An arginine stands midway along a helical stretch of the target, its positive charge set among leucines and glutamates. The target is a K-box domain-containing protein from Citrus unshiu, possibly a single domain of it, and the binder is an 85-residue minibinder.

Target sequence: MCYARSSIRSTIDRYKKVCSNNSNSGTVTEINAQHEMLLAEIEFLQKREIELENESVCLRSKIAEMERFQQANLVTGQELNAIHA

Starting binder: SMLSIISGKKEIVNEFDAIPDDEITKESLYSALKVFDSLLSDERFVRESPSDNLAEKVKMMSMLSDAIEKIQKIILRFIDYLESQ

Computed backbone of the complex, before any changes:
């Protein structure tokens, strides 16, 4: 199977829930916490992108296999026509 | 803007999703692959670009990640249909 799943999203959701329980806006501590949350979300999205790229390799392999099968059928048909000529 | 470009590509992905199975062709598959490649390129560009606005970067990366996952599923559906013919 070409697909993989990740539980990283559930970890980020738990982190967001913890951060929202401390709703003080505008402080240096709060700005730093928001910055750290954004960096964690970027890290999650980077890992998700790696998973999507791996799935892309599988997709391209399936397409290449389909194209090779069609090319083999074309060559076989040309060989039969040449014999019959 | 980059956000506007990404939003436009998400709309194109939705147009591919709306294609009924009996209208799927090799041409629609290759067109979907071009959009998929374009989204991967945009994701790499956004991820690797320096940014002074982390919230916007997260938004762009999230939109791209969602669109990439969706077009991958559409491409799989197209391949499955074309192989069944």
């Amino acid at each position: 199977m070409c697909y993989a799943r990740s539980s990283i999203r559930s970890t980020i959701d738990r982190y967001k829930k913890v951060c929202s329980n401390n709703s003080n806006s505008g402080t240096v501590t709060e700005i730093n916490a928001q910055h750290e949350m954004l960096l964690a979300e970027i890290e999650f999205l980077q890992k998700r992108e790696i998973e999507l790229e791996n799935e892309s390799v599988c997709l391209r392999s399936k397409i290449a296999e389909m194209e090779r099968f069609q090319q083999a059928n074309l060559v076989t048909g040309q060989e039969l026509n040449a014999i019959h000529a | 803007s980059m956000l506007s470009i990404i939003s436009g590509k998400k709309e194109i992905v939705n147009e591919f999703d709306a294609i009924p199975d009996d209208e799927i062709t090799k041409e629609s598959l290759y067109s979907a692959l071009k959009v998929f490649d374009s989204l991967l390129s945009d994701e790499r560009f956004v991820r690797e670009s320096p940014s002074d606005n982390l919230a916007e970067k997260v938004k762009m990366m999230s939109m791209l990640s969602d669109a990439i996952e969706k077009i991958q599923k559409i491409i799989l559906r197209f391949i499955d249909y074309l192989e069944s013919q």

That arginine is target R48, and in the starting design it forms salt bridges with binder D66 and E69. The binder lays its second and third helices along the target from H35 to Q70. All structures and outcomes here are computed, so stronger or weaker binding describes a modelled interface that no experiment has checked. Each round makes a substitution in the binder and is compared with the current lead, initially the starting design.

What does K70S do, shortening a lysine on the binder's third helix?

Result: Predicted binding is essentially unchanged. Neither lysine nor serine keeps a steady contact with the target, so there seems to be little to gain or lose. The starting design remains the current lead.

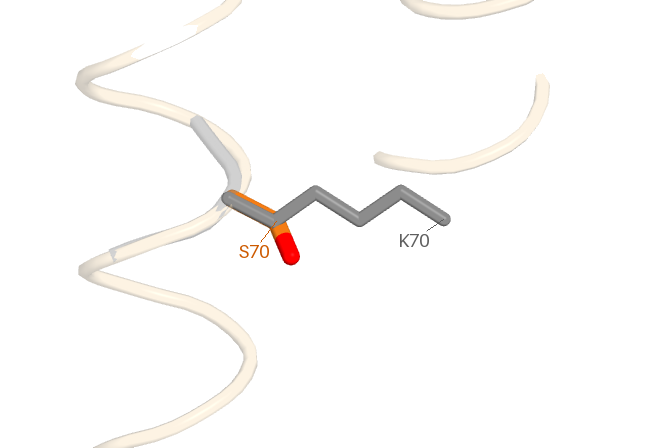
K70S, with the old binder laid onto the new pose and no target residue near enough to draw; close-ups show the old side chain in gray, the new in orange and target residues in blue. Throughout, dashed lines are the polar contacts of just the one model drawn; a bond that most other predictions lack is treated as absent in the text.

What happens with E43L, which trades an acid for a hydrophobic side chain on the second helix?

Result: Predicted binding is much stronger. The glutamate lies against target E49, putting like charges close together. Leucine keeps that contact with a neutral side chain of modest size, which probably relieves the repulsion without crowding the site. Binder R47 also comes to rest against E49, while binder M61 loses target I42. This design becomes the current lead.

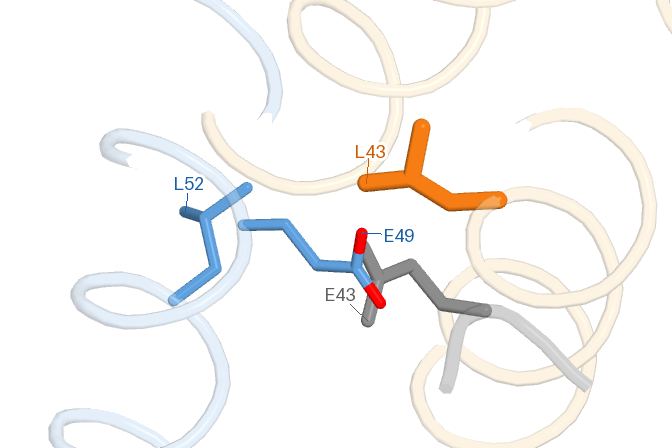
E43L, with target E49 and L52.

How does K73I fare, replacing a positive charge on the third helix?

Result: Predicted affinity stays about level. The lysine sits near the like charge of target R5, which isoleucine only grazes. Any relief may be offset elsewhere, since binder Q72 loses its hydrogen bond to the backbone of target L52 and binder I79 leaves target K62. The substitution is not kept.

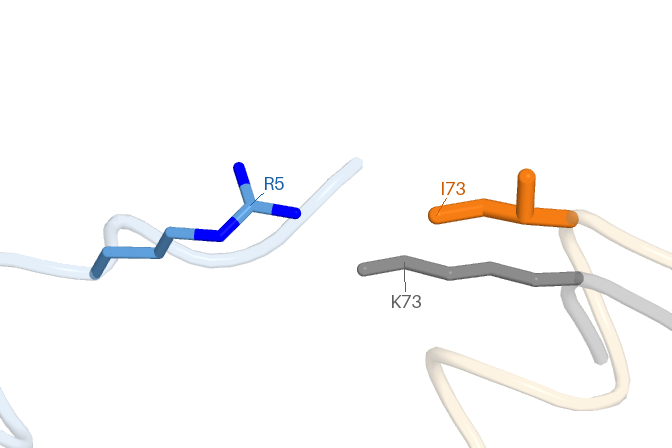
K73I, with target R5.

What follows from Y30L, an aromatic ring exchanged for a leucine on the second helix?

Result: The substitution is predicted to impair binding. Tyrosine makes a hydrogen bond to target E67, whereas leucine, shorter and without a hydroxyl, finds no steady partner. That lost bond is the likeliest cause, though binder I79 also slips off target K62. Y30 stays.

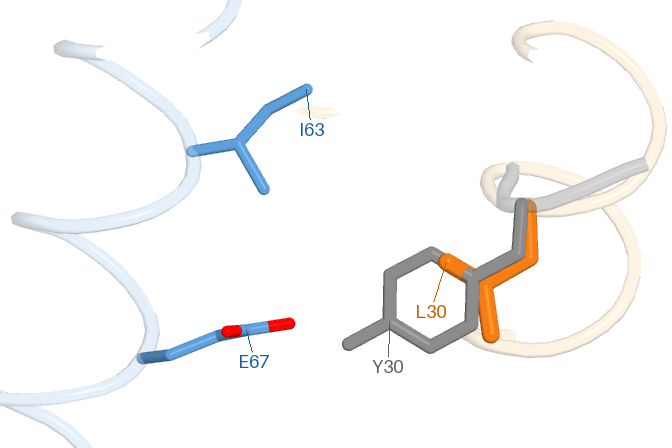
Y30L, with target I63 and E67.

And M61I, which swaps one hydrophobic side chain for another on the third helix?

Result: Predicted affinity is lower. Both residues touch target L45, but the surroundings change: binder R44 loses its salt bridge with target E53, binder K57 leaves target I42, and binder L82 leaves target M66. Perhaps the rigid, branched isoleucine seats the helix less well than flexible methionine. M61 is retained.

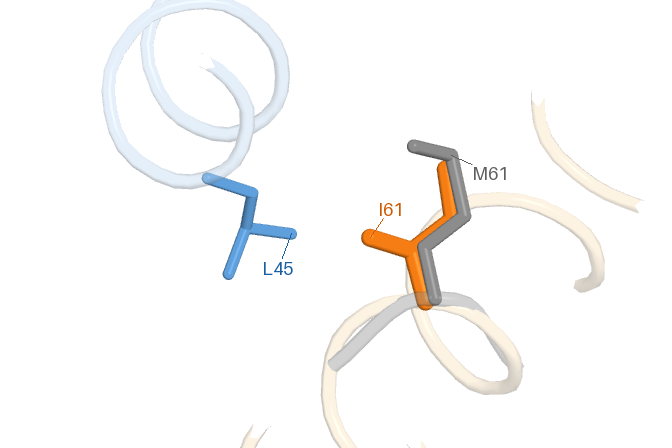
M61I, with the old binder laid onto the new pose and target L45 drawn.

What comes of D66A, trimming an aspartate on the third helix to a methyl group?

Result: Predicted binding hardly moves. Although D66 pairs with target R48 in the starting design, it has no steady partner in the current lead, and neither does alanine. Binder Q72 loses its bond to the backbone of target L52 at no evident cost. The aspartate stays, though its salt bridge appears dispensable.

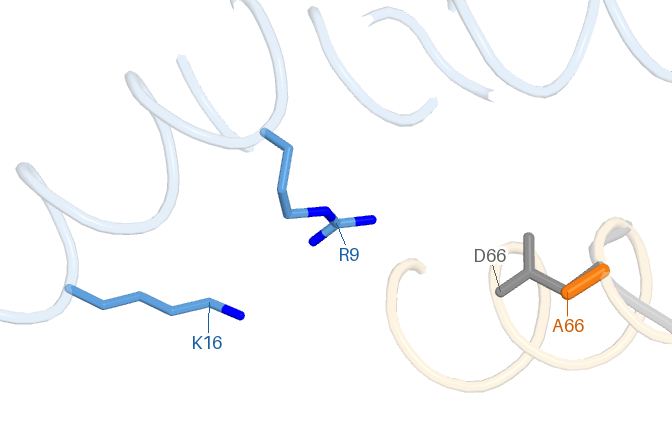
D66A, with target R9 and K16.

Where does A55V take us, adding bulk early in the third helix?

Result: There is no clear change in predicted affinity. Valine rests against target L38 just as alanine does. Binder M61 regains target I42 and binder D66 finds a salt bridge with target R5, yet these additions bring no net benefit. Alanine is kept.

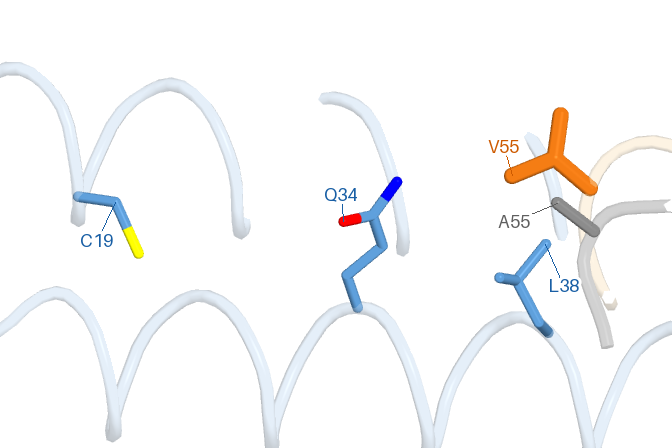
A55V, with target C19, Q34 and L38.

What about V58N, a polar amide in place of a valine on the same helix?

Result: Predicted binding is weaker. Valine nestles among target L38, E41 and I42. Asparagine keeps those neighbours and adds a hydrogen bond to E41, but that probably fails to repay the cost of shielding a polar group from water beside leucine and isoleucine. Elsewhere, binder L40 gains target E53 and binder Q72 loses its bond to the backbone of target L52. V58 remains.

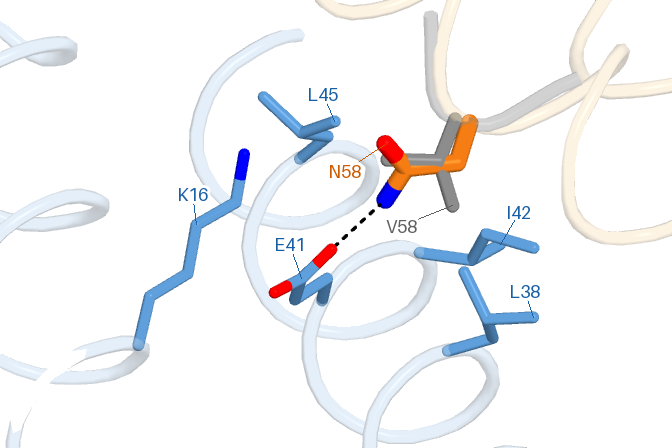
V58N, with target L38, E41, I42 and L45 among the residues drawn.

How does L76Q turn out, a polar amide in place of a leucine later in that helix?

Result: The substitution is predicted to improve binding. Leucine lies against target L59 and K62. Glutamine preserves the L59 contact and makes a hydrogen bond to K62, while binder I79 lets go of that lysine. An amide on a carbon stem plausibly suits this partly hydrophobic, partly charged spot, though the contacts alone cannot establish the cause. E43L+L76Q is now the current lead.

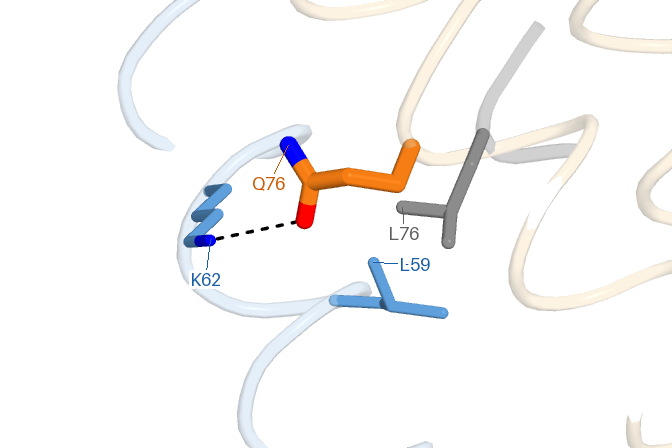
L76Q, with target L59 and K62.

What is the effect of E83A, near the binder's C-terminus?

Result: Predicted affinity is much the same. Alanine touches target M66 as glutamate does, and binder I79 returns to target K62. The acidic tip seems to contribute little, and the current lead is unchanged.

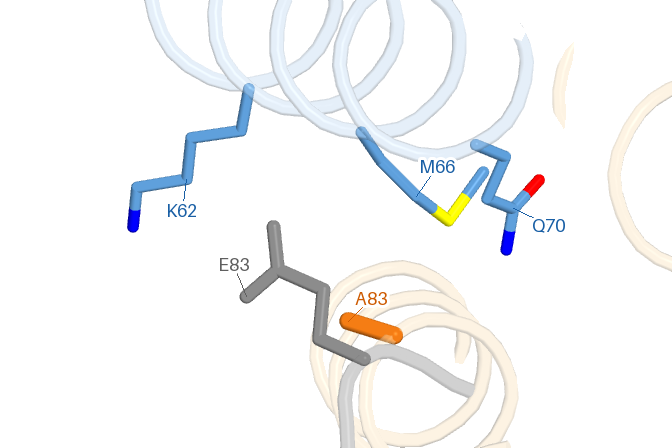
E83A, with target K62, M66 and Q70.

What does L43Y bring, placing an aromatic ring on the second helix?

Result: Predicted binding is far weaker. Tyrosine keeps leucine's contact with target E49 and adds a hydrogen bond to the backbone of target L45. Binder S65 also gains a hydrogen bond to target R48, and binder Q72 settles against target L52. These gains do not explain the drop; the ring may simply be too bulky. Being uncharged is evidently not enough here, and leucine stays.

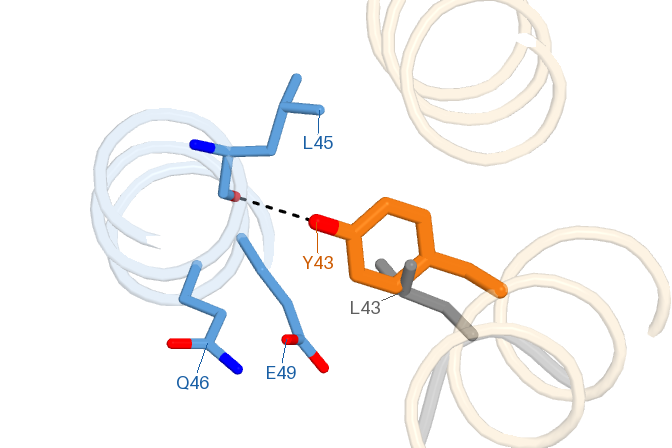
L43Y, with target L45, Q46 and E49.

And S65E, which introduces an acid in the middle of the third helix?

Result: Predicted binding is neither stronger nor weaker to any clear degree. Serine touches only target R48. Glutamate forms a salt bridge with it and reaches target L45, E49 and L52 as well, but this brings its charge close to that of E49. Attraction and repulsion may cancel. Serine is retained.

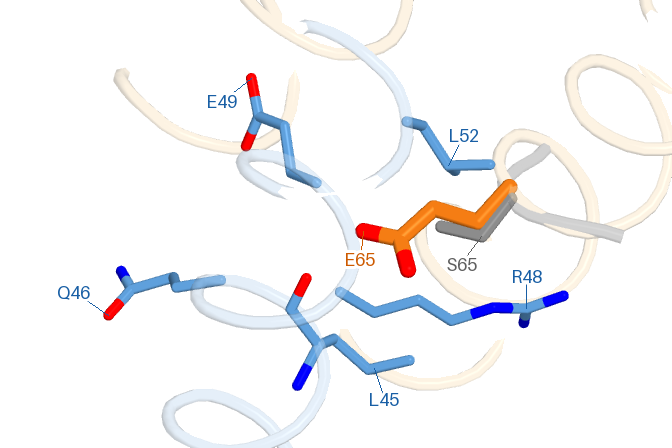
S65E, with target L45, Q46, R48, E49 and L52.

What happens under F36D, a small acid replacing an aromatic ring on the second helix?

Result: Predicted affinity is higher. Phenylalanine leans on target S56, whereas aspartate makes a hydrogen bond to it, arguably a better match for a small polar residue. Removing the ring may also let the helices settle together, since binder L33 now touches target R60 and binder L40 reaches target L52 and E53. F36D+E43L+L76Q becomes the current lead.

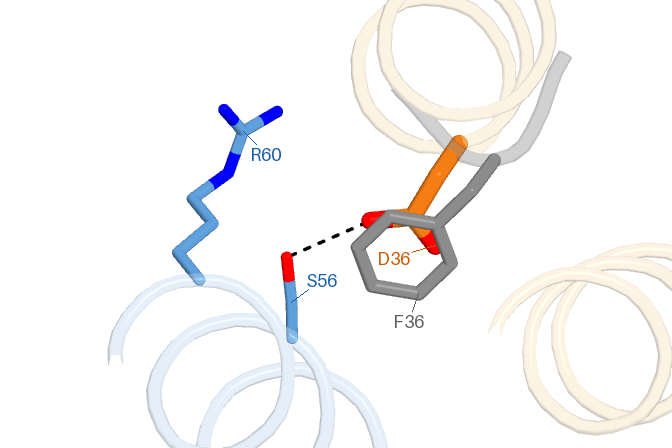
F36D, with target S56 and R60.

How does E11K fare, reversing a charge on the first helix?

Result: The reversal leaves predicted binding about where it is. Neither side chain steadily contacts the target. Binder D36 gains a salt bridge with target R60, without a discernible benefit, and E11 stays.

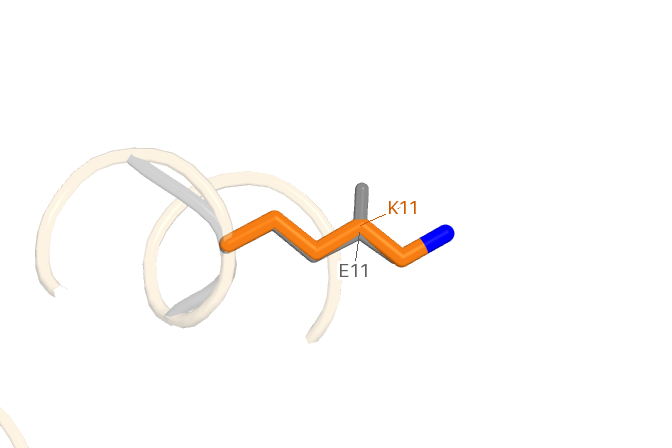
E11K, with the old binder laid onto the new pose and no target residue near enough to draw.

What does E83A do now that the current lead carries F36D?

Result: Once again, predicted affinity barely shifts. Either residue touches target M66, and a new hydrogen bond from the backbone of binder L82 to target Q70 makes no clear difference. The glutamate is left in place.

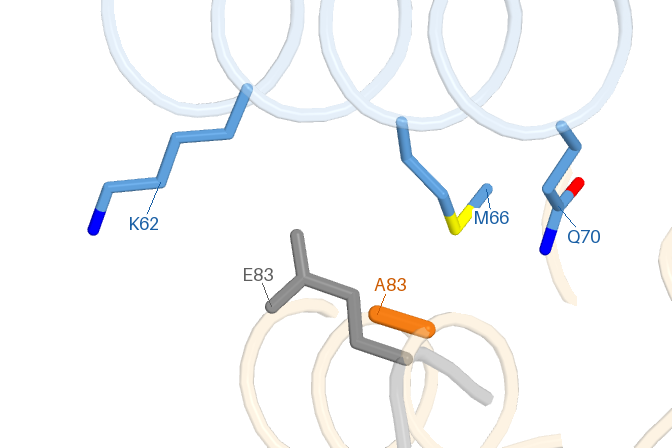
E83A, with target K62, M66 and Q70.

What follows from G8S, giving a side chain to a glycine on the first helix?

Result: No appreciable change in binding is predicted. Serine, like glycine, has no lasting contact with the target, which fits a helix lying outside the main interface. It is not carried forward.

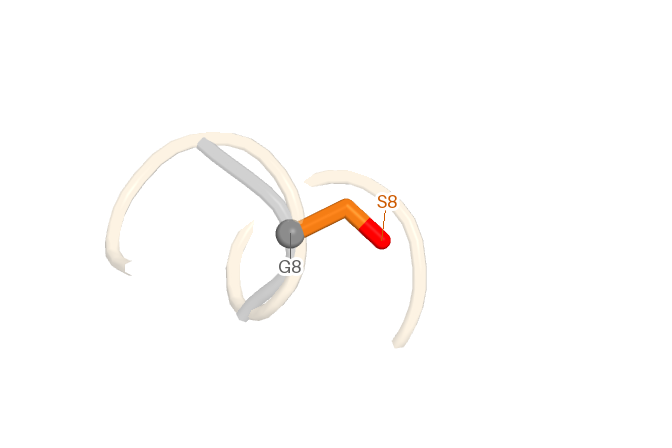
G8S, with no target residue near enough to draw.

And Q76L, which restores the original leucine on the third helix?

Result: Predicted binding is about the same. Leucine touches target L59 and K62, the hydrogen bond to K62 disappears, and binder L82 leaves target M66. This tempers the earlier gain from L76Q: glutamine's advantage may be small, or may fade once F36D is present. The current lead keeps glutamine.

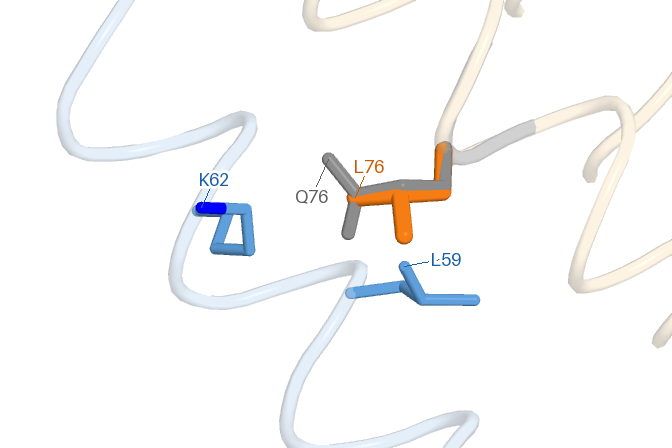
Q76L, with target L59 and K62.

What comes of L33E, an acid in place of a leucine on the second helix?

Result: Predicted affinity holds roughly steady. Leucine lies against target R60 and I63, with a hydrogen bond from its backbone to R60. Glutamate keeps the I63 contact and engages R60 through a salt bridge instead, apparently an even trade. Leucine stays.

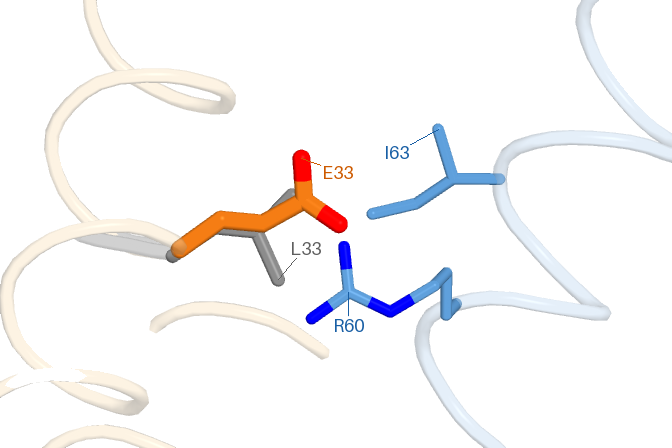
L33E, with target R60 and I63.

The best design overall is F36D+E43L+L76Q. Its modelled interface is a confident one, and its predicted binding is much stronger than that of the starting design.

Final binder: SMLSIISGKKEIVNEFDAIPDDEITKESLYSALKVDDSLLSDLRFVRESPSDNLAEKVKMMSMLSDAIEKIQKIIQRFIDYLESQ

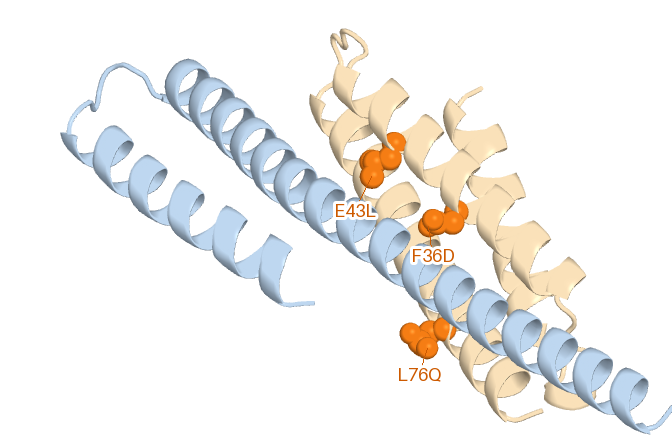
The final complex, with the target in pale blue, the binder in pale orange and the side chains that differ from the start as orange spheres.

So what does this target want from a binder? The predictions favor a hydrophobic strip along the binder's third helix: L54, V58, M61, I68, I75 and I79 cover target L38, L39, I42, L45, L52, L59 and I63. Within that strip, binder position 58 does better with valine than with a polar amide, and 61 with methionine than with isoleucine. Position 76 accepts glutamine or leucine, with an uncertain edge for glutamine beside target K62.

On the binder's second helix, the predictions favor a medium-sized hydrophobic residue at 43 facing target E49, a small polar one such as aspartate at 36 facing target S56, and tyrosine at 30 to reach target E67. Binder D37 and E69 pair with target R60 and R48, though neither is tested by substitution. Further acids at binder positions 33 and 65 bring no predicted gain, nor do the changes tried on the first helix or at position 83.

The things to avoid, by these predictions, are an acid or a bulky ring at binder position 43, the loss of the tyrosine at 30, and a hydrogen bond bought by putting a polar group into the hydrophobic patch around target L38 and I42.